The starting design is a 66-residue minibinder that sets two strands and two helices against the surface loops of an F-box domain-containing protein from Adineta ricciae.

Target sequence: MHTFSTLPVELVYRIMDHQNEQTLFCSMQNISRRLNKILNTYERYRTLTTLNLNSNRIGAEGAQHLADALRTNTTLTTLDLSWNGIGAEGAQHLADALRTNTTLTTLYLNGNRIGAEGAEHIADALRTNTTLTTLNLHSNSIGAEGAQHLADALRTNTTLTTLSLYWNGIGEKGAEHIADSMRTNTILTTLSLDWNEIGDEGAQLIADALRRNVSVNMV

Starting binder: GFRIIDLEKVIHDGQEAWRFVFRNDDTGEEVKLYLTDSDIRELKRELKPKDYQDFFDKLAEIVEAQ

Predicted structure:
Amino acid sequence: MHTFSTLPVELVYRIMDHQNEQTLFCSMQNISRRLNKILNTYERYRTLTTLNLNSNRIGAEGAQHLADALRTNTTLTTLDLSWNGIGAEGAQHLADALRTNTTLTTLYLNGNRIGAEGAEHIADALRTNTTLTTLNLHSNSIGAEGAQHLADALRTNTTLTTLSLYWNGIGEKGAEHIADSMRTNTILTTLSLDWNEIGDEGAQLIADALRRNVSVNMV
Amino acid sequence: GFRIIDLEKVIHDGQEAWRFVFRNDDTGEEVKLYLTDSDIRELKRELKPKDYQDFFDKLAEIVEAQ
Repeated sequence: MHTFSTLPVELVYRIMDHQNEQTLFCSMQNISRRLNKILNTYERYRTLTTLNLNSNRIGAEGAQHLADALRTNTTLTTLDLSWNGIGAEGAQHLADALRTNTTLTTLYLNGNRIGAEGAEHIADALRTNTTLTTLNLHSNSIGAEGAQHLADALRTNTTLTTLSLYWNGIGEKGAEHIADSMRTNTILTTLSLDWNEIGDEGAQLIADALRRNVSVNMV
Repeated sequence: GFRIIDLEKVIHDGQEAWRFVFRNDDTGEEVKLYLTDSDIRELKRELKPKDYQDFFDKLAEIVEAQ
């Protein structure tokens, strides 16, 4: 009796030819050691560097499956999970994967109801991750507390250059925490804070903290 | 009903605006709404949302009523 893992490689390739990128990434990895070897030689998988799953109702459970795949994947550099209802729980799963993944450079998580709790999980991962350079977290209800966690992580993270936080309800207190982190962080070059209710005083605190060229958008 | 599926800062009719995209998952219909910062301030004053998620939800209700 043949199983998927015992089939001839050429037949496995023909089966893979009919699978979409989400199936290749999430469902075909980690079934067996042999299948992982075959998948790693399959050209469409070897060249899968960008996975766009925007607006697919993935949820926290789907985020868990993607996080599990990310832990062992070495080809994906860009993942778009925007507007998927991921929540704080899904953010935790993805953050845990970021602690070990070394190839993802760009992550879009905007519009996912991540909250302050989810922002804390992501911030904790940023303390140890050294490969992510672009993180989009806009429209996640992060608040001042979540901004504090992210700001604290930025004091020690040396690789994130672009952080988008617009539409997060960060407030003047959150802006103060971000300003404090920008006094010591020399790596971040782009920070988007539009529509965060940071006010003129919050904007001035950030402007005063900047000692280098950083592109900052504030409304 | 409609839900927000995208929000991006764009240039629309020569002016900076925020493009809100809503989709009705039952029908597949998509609606784009372009709002300047001034439009958003006025809408927030009228709709009095509790937070930005509530604002997005209230916009979706307006789109649904059309």

The binder's first strand runs past target S55 and W83, while its second strand and helices gather around target W167 and W195. Salt bridges join binder K9, D25 and K44 to target D194, R57 and E197, respectively. All structures and binding effects here are computed predictions, not experimental measurements. Each trial mutates the incumbent, the best binder so far, and is compared with it.

Trial 1 makes I40L in the first helix, and the variant is a stronger predicted binder than the starting design. Leucine rests against target W167 and W195, as isoleucine does, but branches farther from the backbone and generally suits helices better. A small adjustment in fit may explain the new hydrogen bonds elsewhere, from binder R3, the L7 backbone and Y52 to the target's S55 backbone, H138 and E197, respectively. I40L is carried forward.

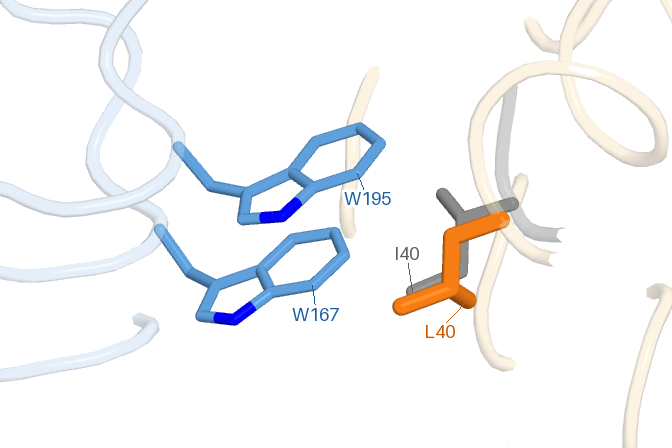
I40L beside target W167 and W195, with the old side chain gray, the new one orange and target residues blue. Here and below, any dashes link polar atoms that lie close in one sampled model; only those that persist from model to model count as bonds in the text.

In trial 2, the binder carrying L7Q computationally compares unfavorably with the incumbent. Binder L7, on the first strand, lies against target W167 and makes backbone hydrogen bonds to target H138 and Y166. Glutamine keeps the tryptophan contact but trades those bonds for one to target S139. A polar amide is probably a poorer neighbor for the aromatic ring, and L7 stays.

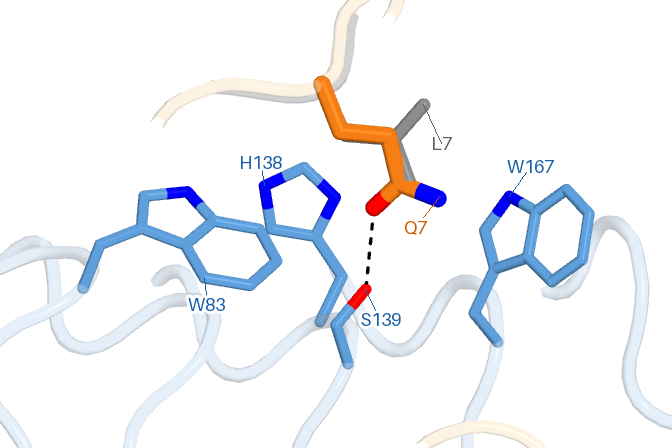
L7Q with target W83, H138, S139 and W167.

For Y52N, trial 3, predicted binding holds steady. Binder Y52, in the second helix, spans target W167, G169, W195 and E197, hydrogen bonding to the last two. The smaller asparagine touches only W167 and bonds to its backbone. Meanwhile binder K44 gives up its salt bridge to target E197 and settles against target W167 and W195. The losses and gains seem to cancel, and the incumbent is unchanged.

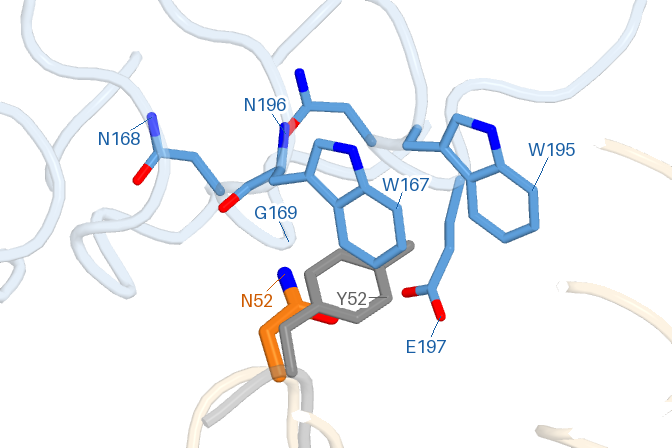
Y52N with target W167, G169, W195 and E197.

Trial 4 combines L7V and D25L, giving a much weaker predicted binder. The variant cannot be placed reliably on the target, so its contacts are unknown. Valine shortens the side chain that reaches target W167, and leucine removes the loop charge that pairs with target R57. Either could be responsible, and neither is kept.

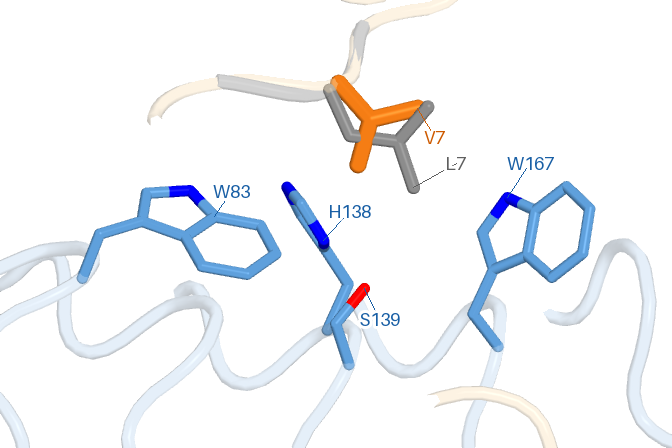
L7V with target W83, H138, S139 and W167.

With R41Q and F56L in trial 5, the modelled binder compares very unfavorably with the incumbent. Again no trustworthy binding arrangement emerges. In the incumbent, binder R41 in the first helix leans on target W195, and binder F56 in the second meets target W83 and W167. Both replacements offer the tryptophans less surface, but their effects cannot be separated. The pair is dropped.

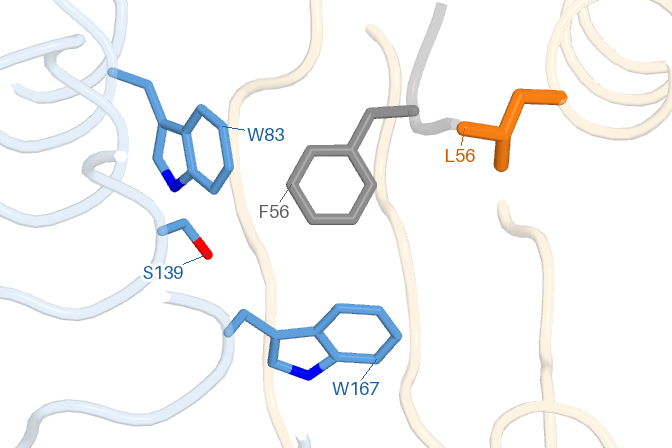
F56L, overlaid on the earlier design's pose, with target W83, S139 and W167.

For I5V with D25E, trial 6, computed binding is about level. Valine on the first strand preserves isoleucine's side-chain contact and backbone hydrogen bond with target S55, while glutamate preserves the salt bridge to target R57. Each mutation alters length while conserving chemistry, which plausibly explains the tolerance. The incumbent stands.

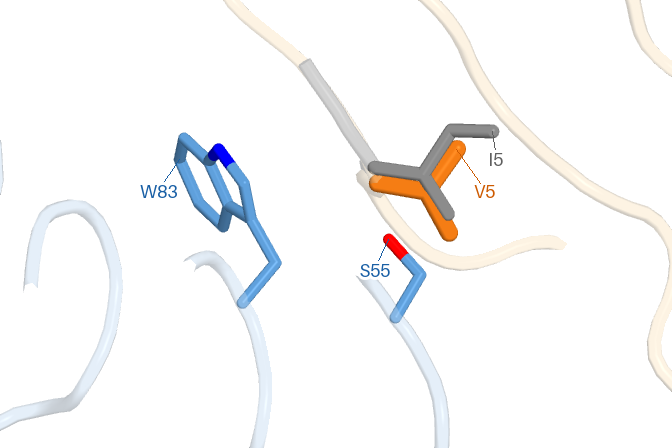
I5V with target S55 and W83.

The D37N variant of trial 7 is predicted to be an equivalent binder. This first-helix residue hydrogen bonds to target W195 as either aspartate or asparagine, and the asparagine also lies against it. The negative charge therefore appears dispensable, but without a gain D37 remains.

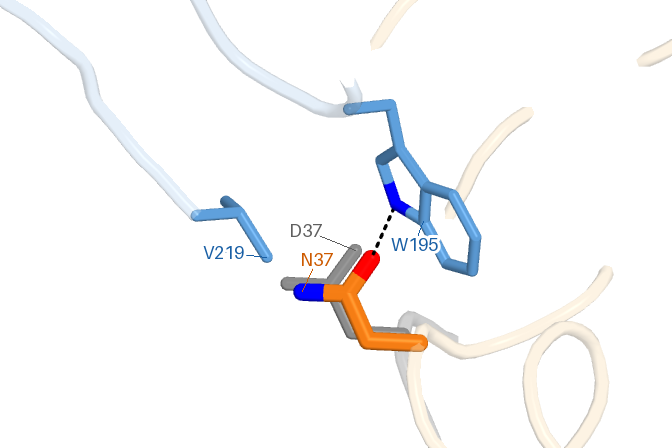
D37N with target W195 and V219.

Trial 8 introduces D37M and F55L, and computationally the binder fares worse than the incumbent. Methionine touches target W195 and V219 but forfeits the hydrogen bond to W195. Leucine, in the second helix, still meets target W167, though without an aromatic ring. Binder R41 also loses contact with target W195, and the binder's L7 backbone loses its bond to target H138. Any of these changes might contribute, and both mutations are discarded.

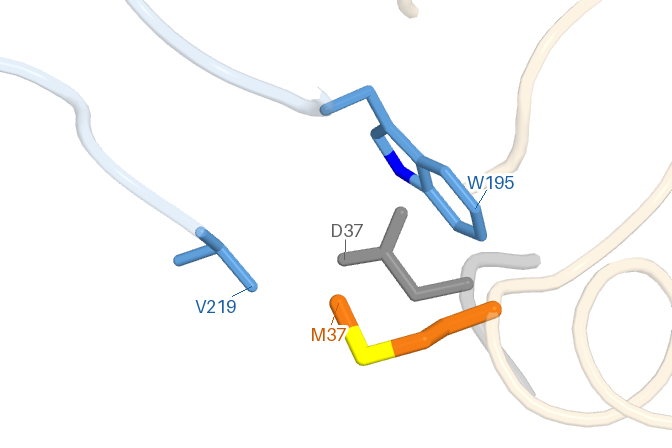
D37M with target W195 and V219.

For R3H with Q53K, trial 9, predicted binding is far lower. Binder R3, on the first strand, bonds to the target's S55 backbone and lies along target R57 despite their shared charge; histidine makes no lasting contact. In the second helix, lysine touches target R113 as glutamine does, but brings a positive charge toward it. Binder Y52 also loses its bond to target E197. Lost contacts and repulsion are both plausible causes, and the incumbent stays.

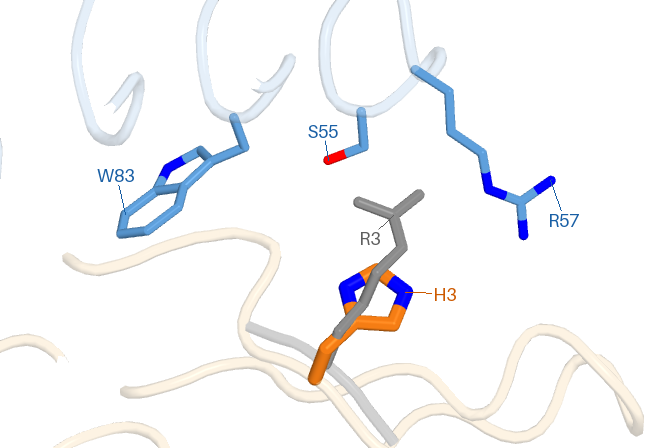
R3H with target S55, R57 and W83.

Trial 10 pairs G1M with Y52N, and the variant is a stronger predicted binder. Binder N52 again bonds to the target's W167 backbone, and binder K44 again exchanges its salt bridge for contact with target W167 and W195. Since Y52N alone is neutral, the gain presumably involves G1M, by itself or in combination. Yet neither glycine nor methionine at the binder's N-terminus holds a contact with the target, so the contacts leave the gain unexplained. Both mutations enter the incumbent.

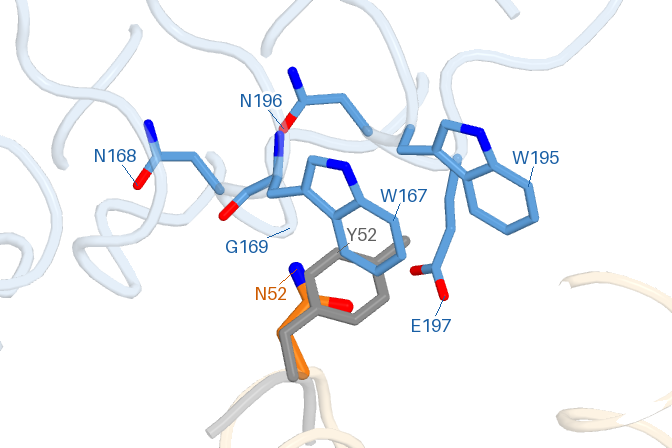
Y52N with target W167, G169, W195 and E197.

In trial 11, the binder carrying I5L and F20L is computed to bind far less well, and its position on the target becomes uncertain. Binder I5 holds the first strand against target S55, and binder F20 presents a ring to target W167 from the second. Leucine lacks both the beta branching that favors strands and the flat face that suits tryptophan, so either substitution could matter. Neither is retained.

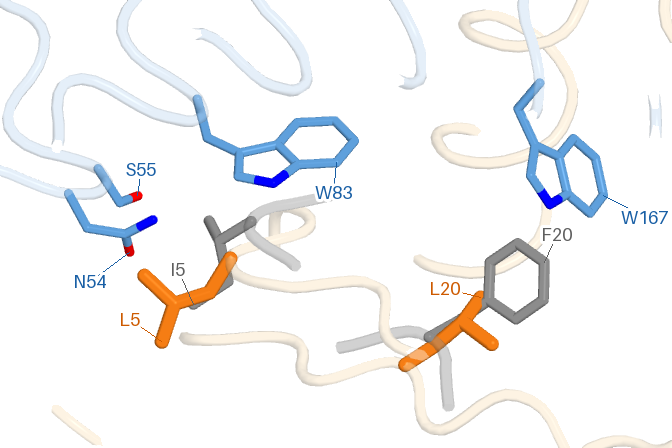
I5L and F20L with target N54, S55, W83 and W167.

For T36K, trial 12, predicted binding is lower. Neither threonine nor lysine at this binder loop position engages the target consistently, although binder K44 loses its contact with target W167. An indirect effect on the adjoining helix is possible, but the contacts give no clear explanation. T36 stays.

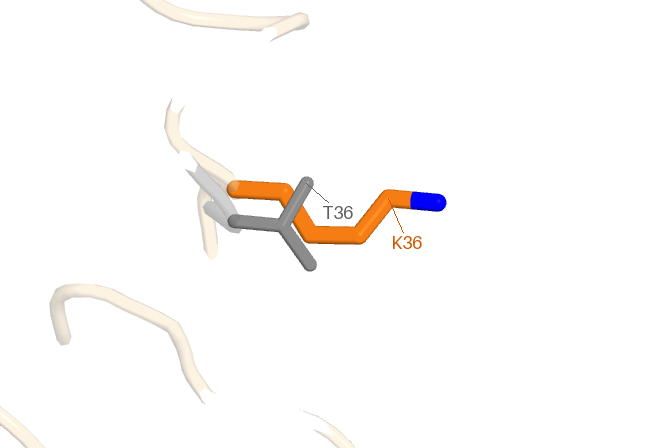
T36K, with no target residue near enough to be drawn.

The R41S variant of trial 13 is a weaker predicted binder than the incumbent. Arginine lays a long side chain against target W195, whereas serine only grazes it. This single mutation suggests that reaching the tryptophan is worthwhile, and R41 is kept.

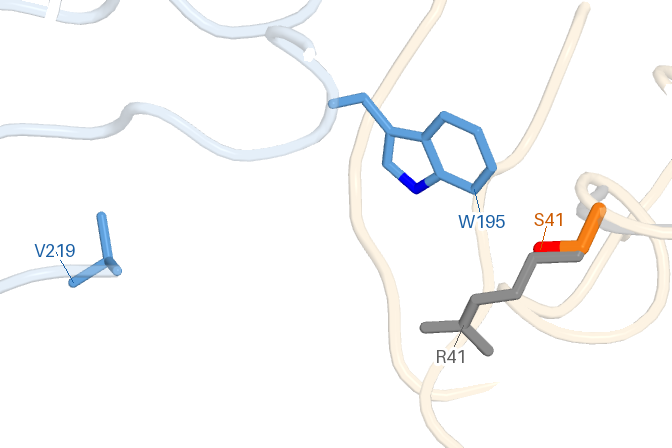
R41S with target W195 and V219.

Trial 14 brings in D37Q and Q53R, and the modelled binding compares very poorly with the incumbent's. Glutamine retains both the hydrogen bond and the close contact with target W195. Arginine still touches target R113, but now like charges sit together, and the binder shifts on the target. Repulsion is an attractive explanation, consistent with the variant containing Q53K, although neither trial isolates position 53. Both mutations are set aside.

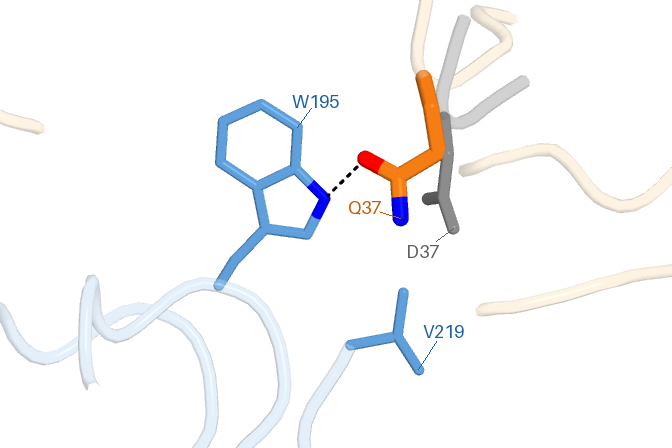
D37Q with target W195 and V219.

For E42K with Q53D, trial 15, predicted binding is higher. Binder position 42, in the first helix, makes no persistent target contact before or after. Aspartate at 53 keeps glutamine's contact with target R113 and adds a hydrogen bond to target S141, while binder D57 gains a salt bridge to R113. An acidic helix face plausibly complements this arginine, though E42K may also contribute. Both are carried forward.

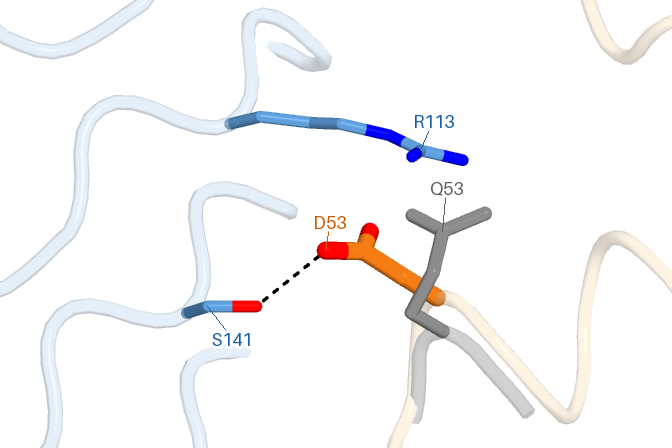
Q53D with target R113 and S141.

The F56N variant of trial 16 is predicted to be a much weaker binder. Phenylalanine fits against target W83, S139 and W167, whereas the small, polar asparagine scarcely reaches the tryptophans. A new hydrogen bond from binder E8 to target Y166 does not appear to compensate. A large hydrophobic side chain seems important here, in keeping with the variant containing F56L, and F56 stays.

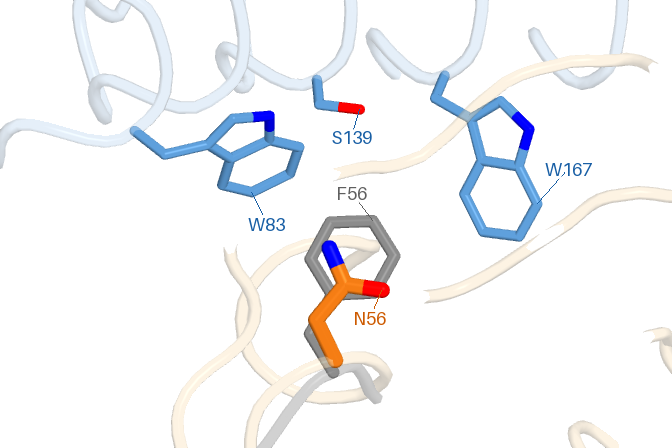
F56N with target W83, S139 and W167.

The best design overall is that of trial 15, carrying G1M, I40L, E42K, Y52N and Q53D. Its interface is modelled with confidence, and it is predicted to bind far better than the starting design.

Final binder: MFRIIDLEKVIHDGQEAWRFVFRNDDTGEEVKLYLTDSDLRKLKRELKPKDNDDFFDKLAEIVEAQ

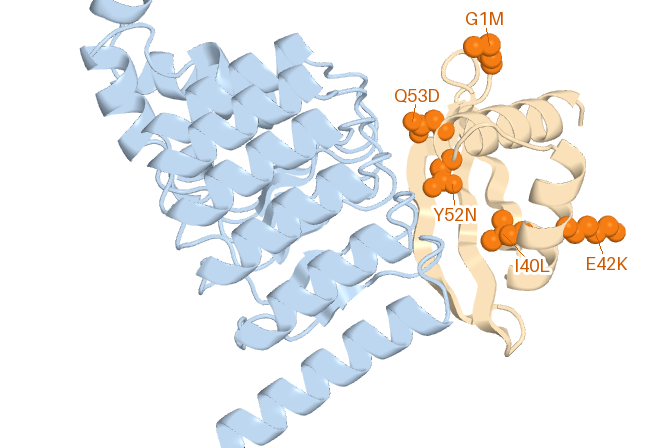
The final complex, with the target pale blue, the binder pale orange and side chains that differ from the start as orange spheres.

The predictions favor a binder that covers the target's tryptophans with substantial, largely nonpolar side chains. Binder L7, W18, F20, L40, K44, F55 and F56 surround target W167, with I4, L7 and F56 meeting target W83, and W18, L40 and K44 meeting target W195. Single mutations support leucine at binder positions 7 and 40 and phenylalanine at 56. They also favor arginine over serine at 41, although its contact is not evident in the final model.

Around this core, the favored design has polar partners: binder R3, I5 and R23 hydrogen bond to target S55, and binder K9 pairs with target D194. It places acids at binder position 25, facing target R57, and at 53 and 57, facing target R113. Binder position 37 accepts aspartate or asparagine as a hydrogen-bonding partner for target W195, and 52 accepts tyrosine or asparagine. The predictions argue against polar replacements at binder positions 7 and 56, a short side chain at 41, lysine at 36 and, on the evidence of paired mutations only, a positive charge at 53.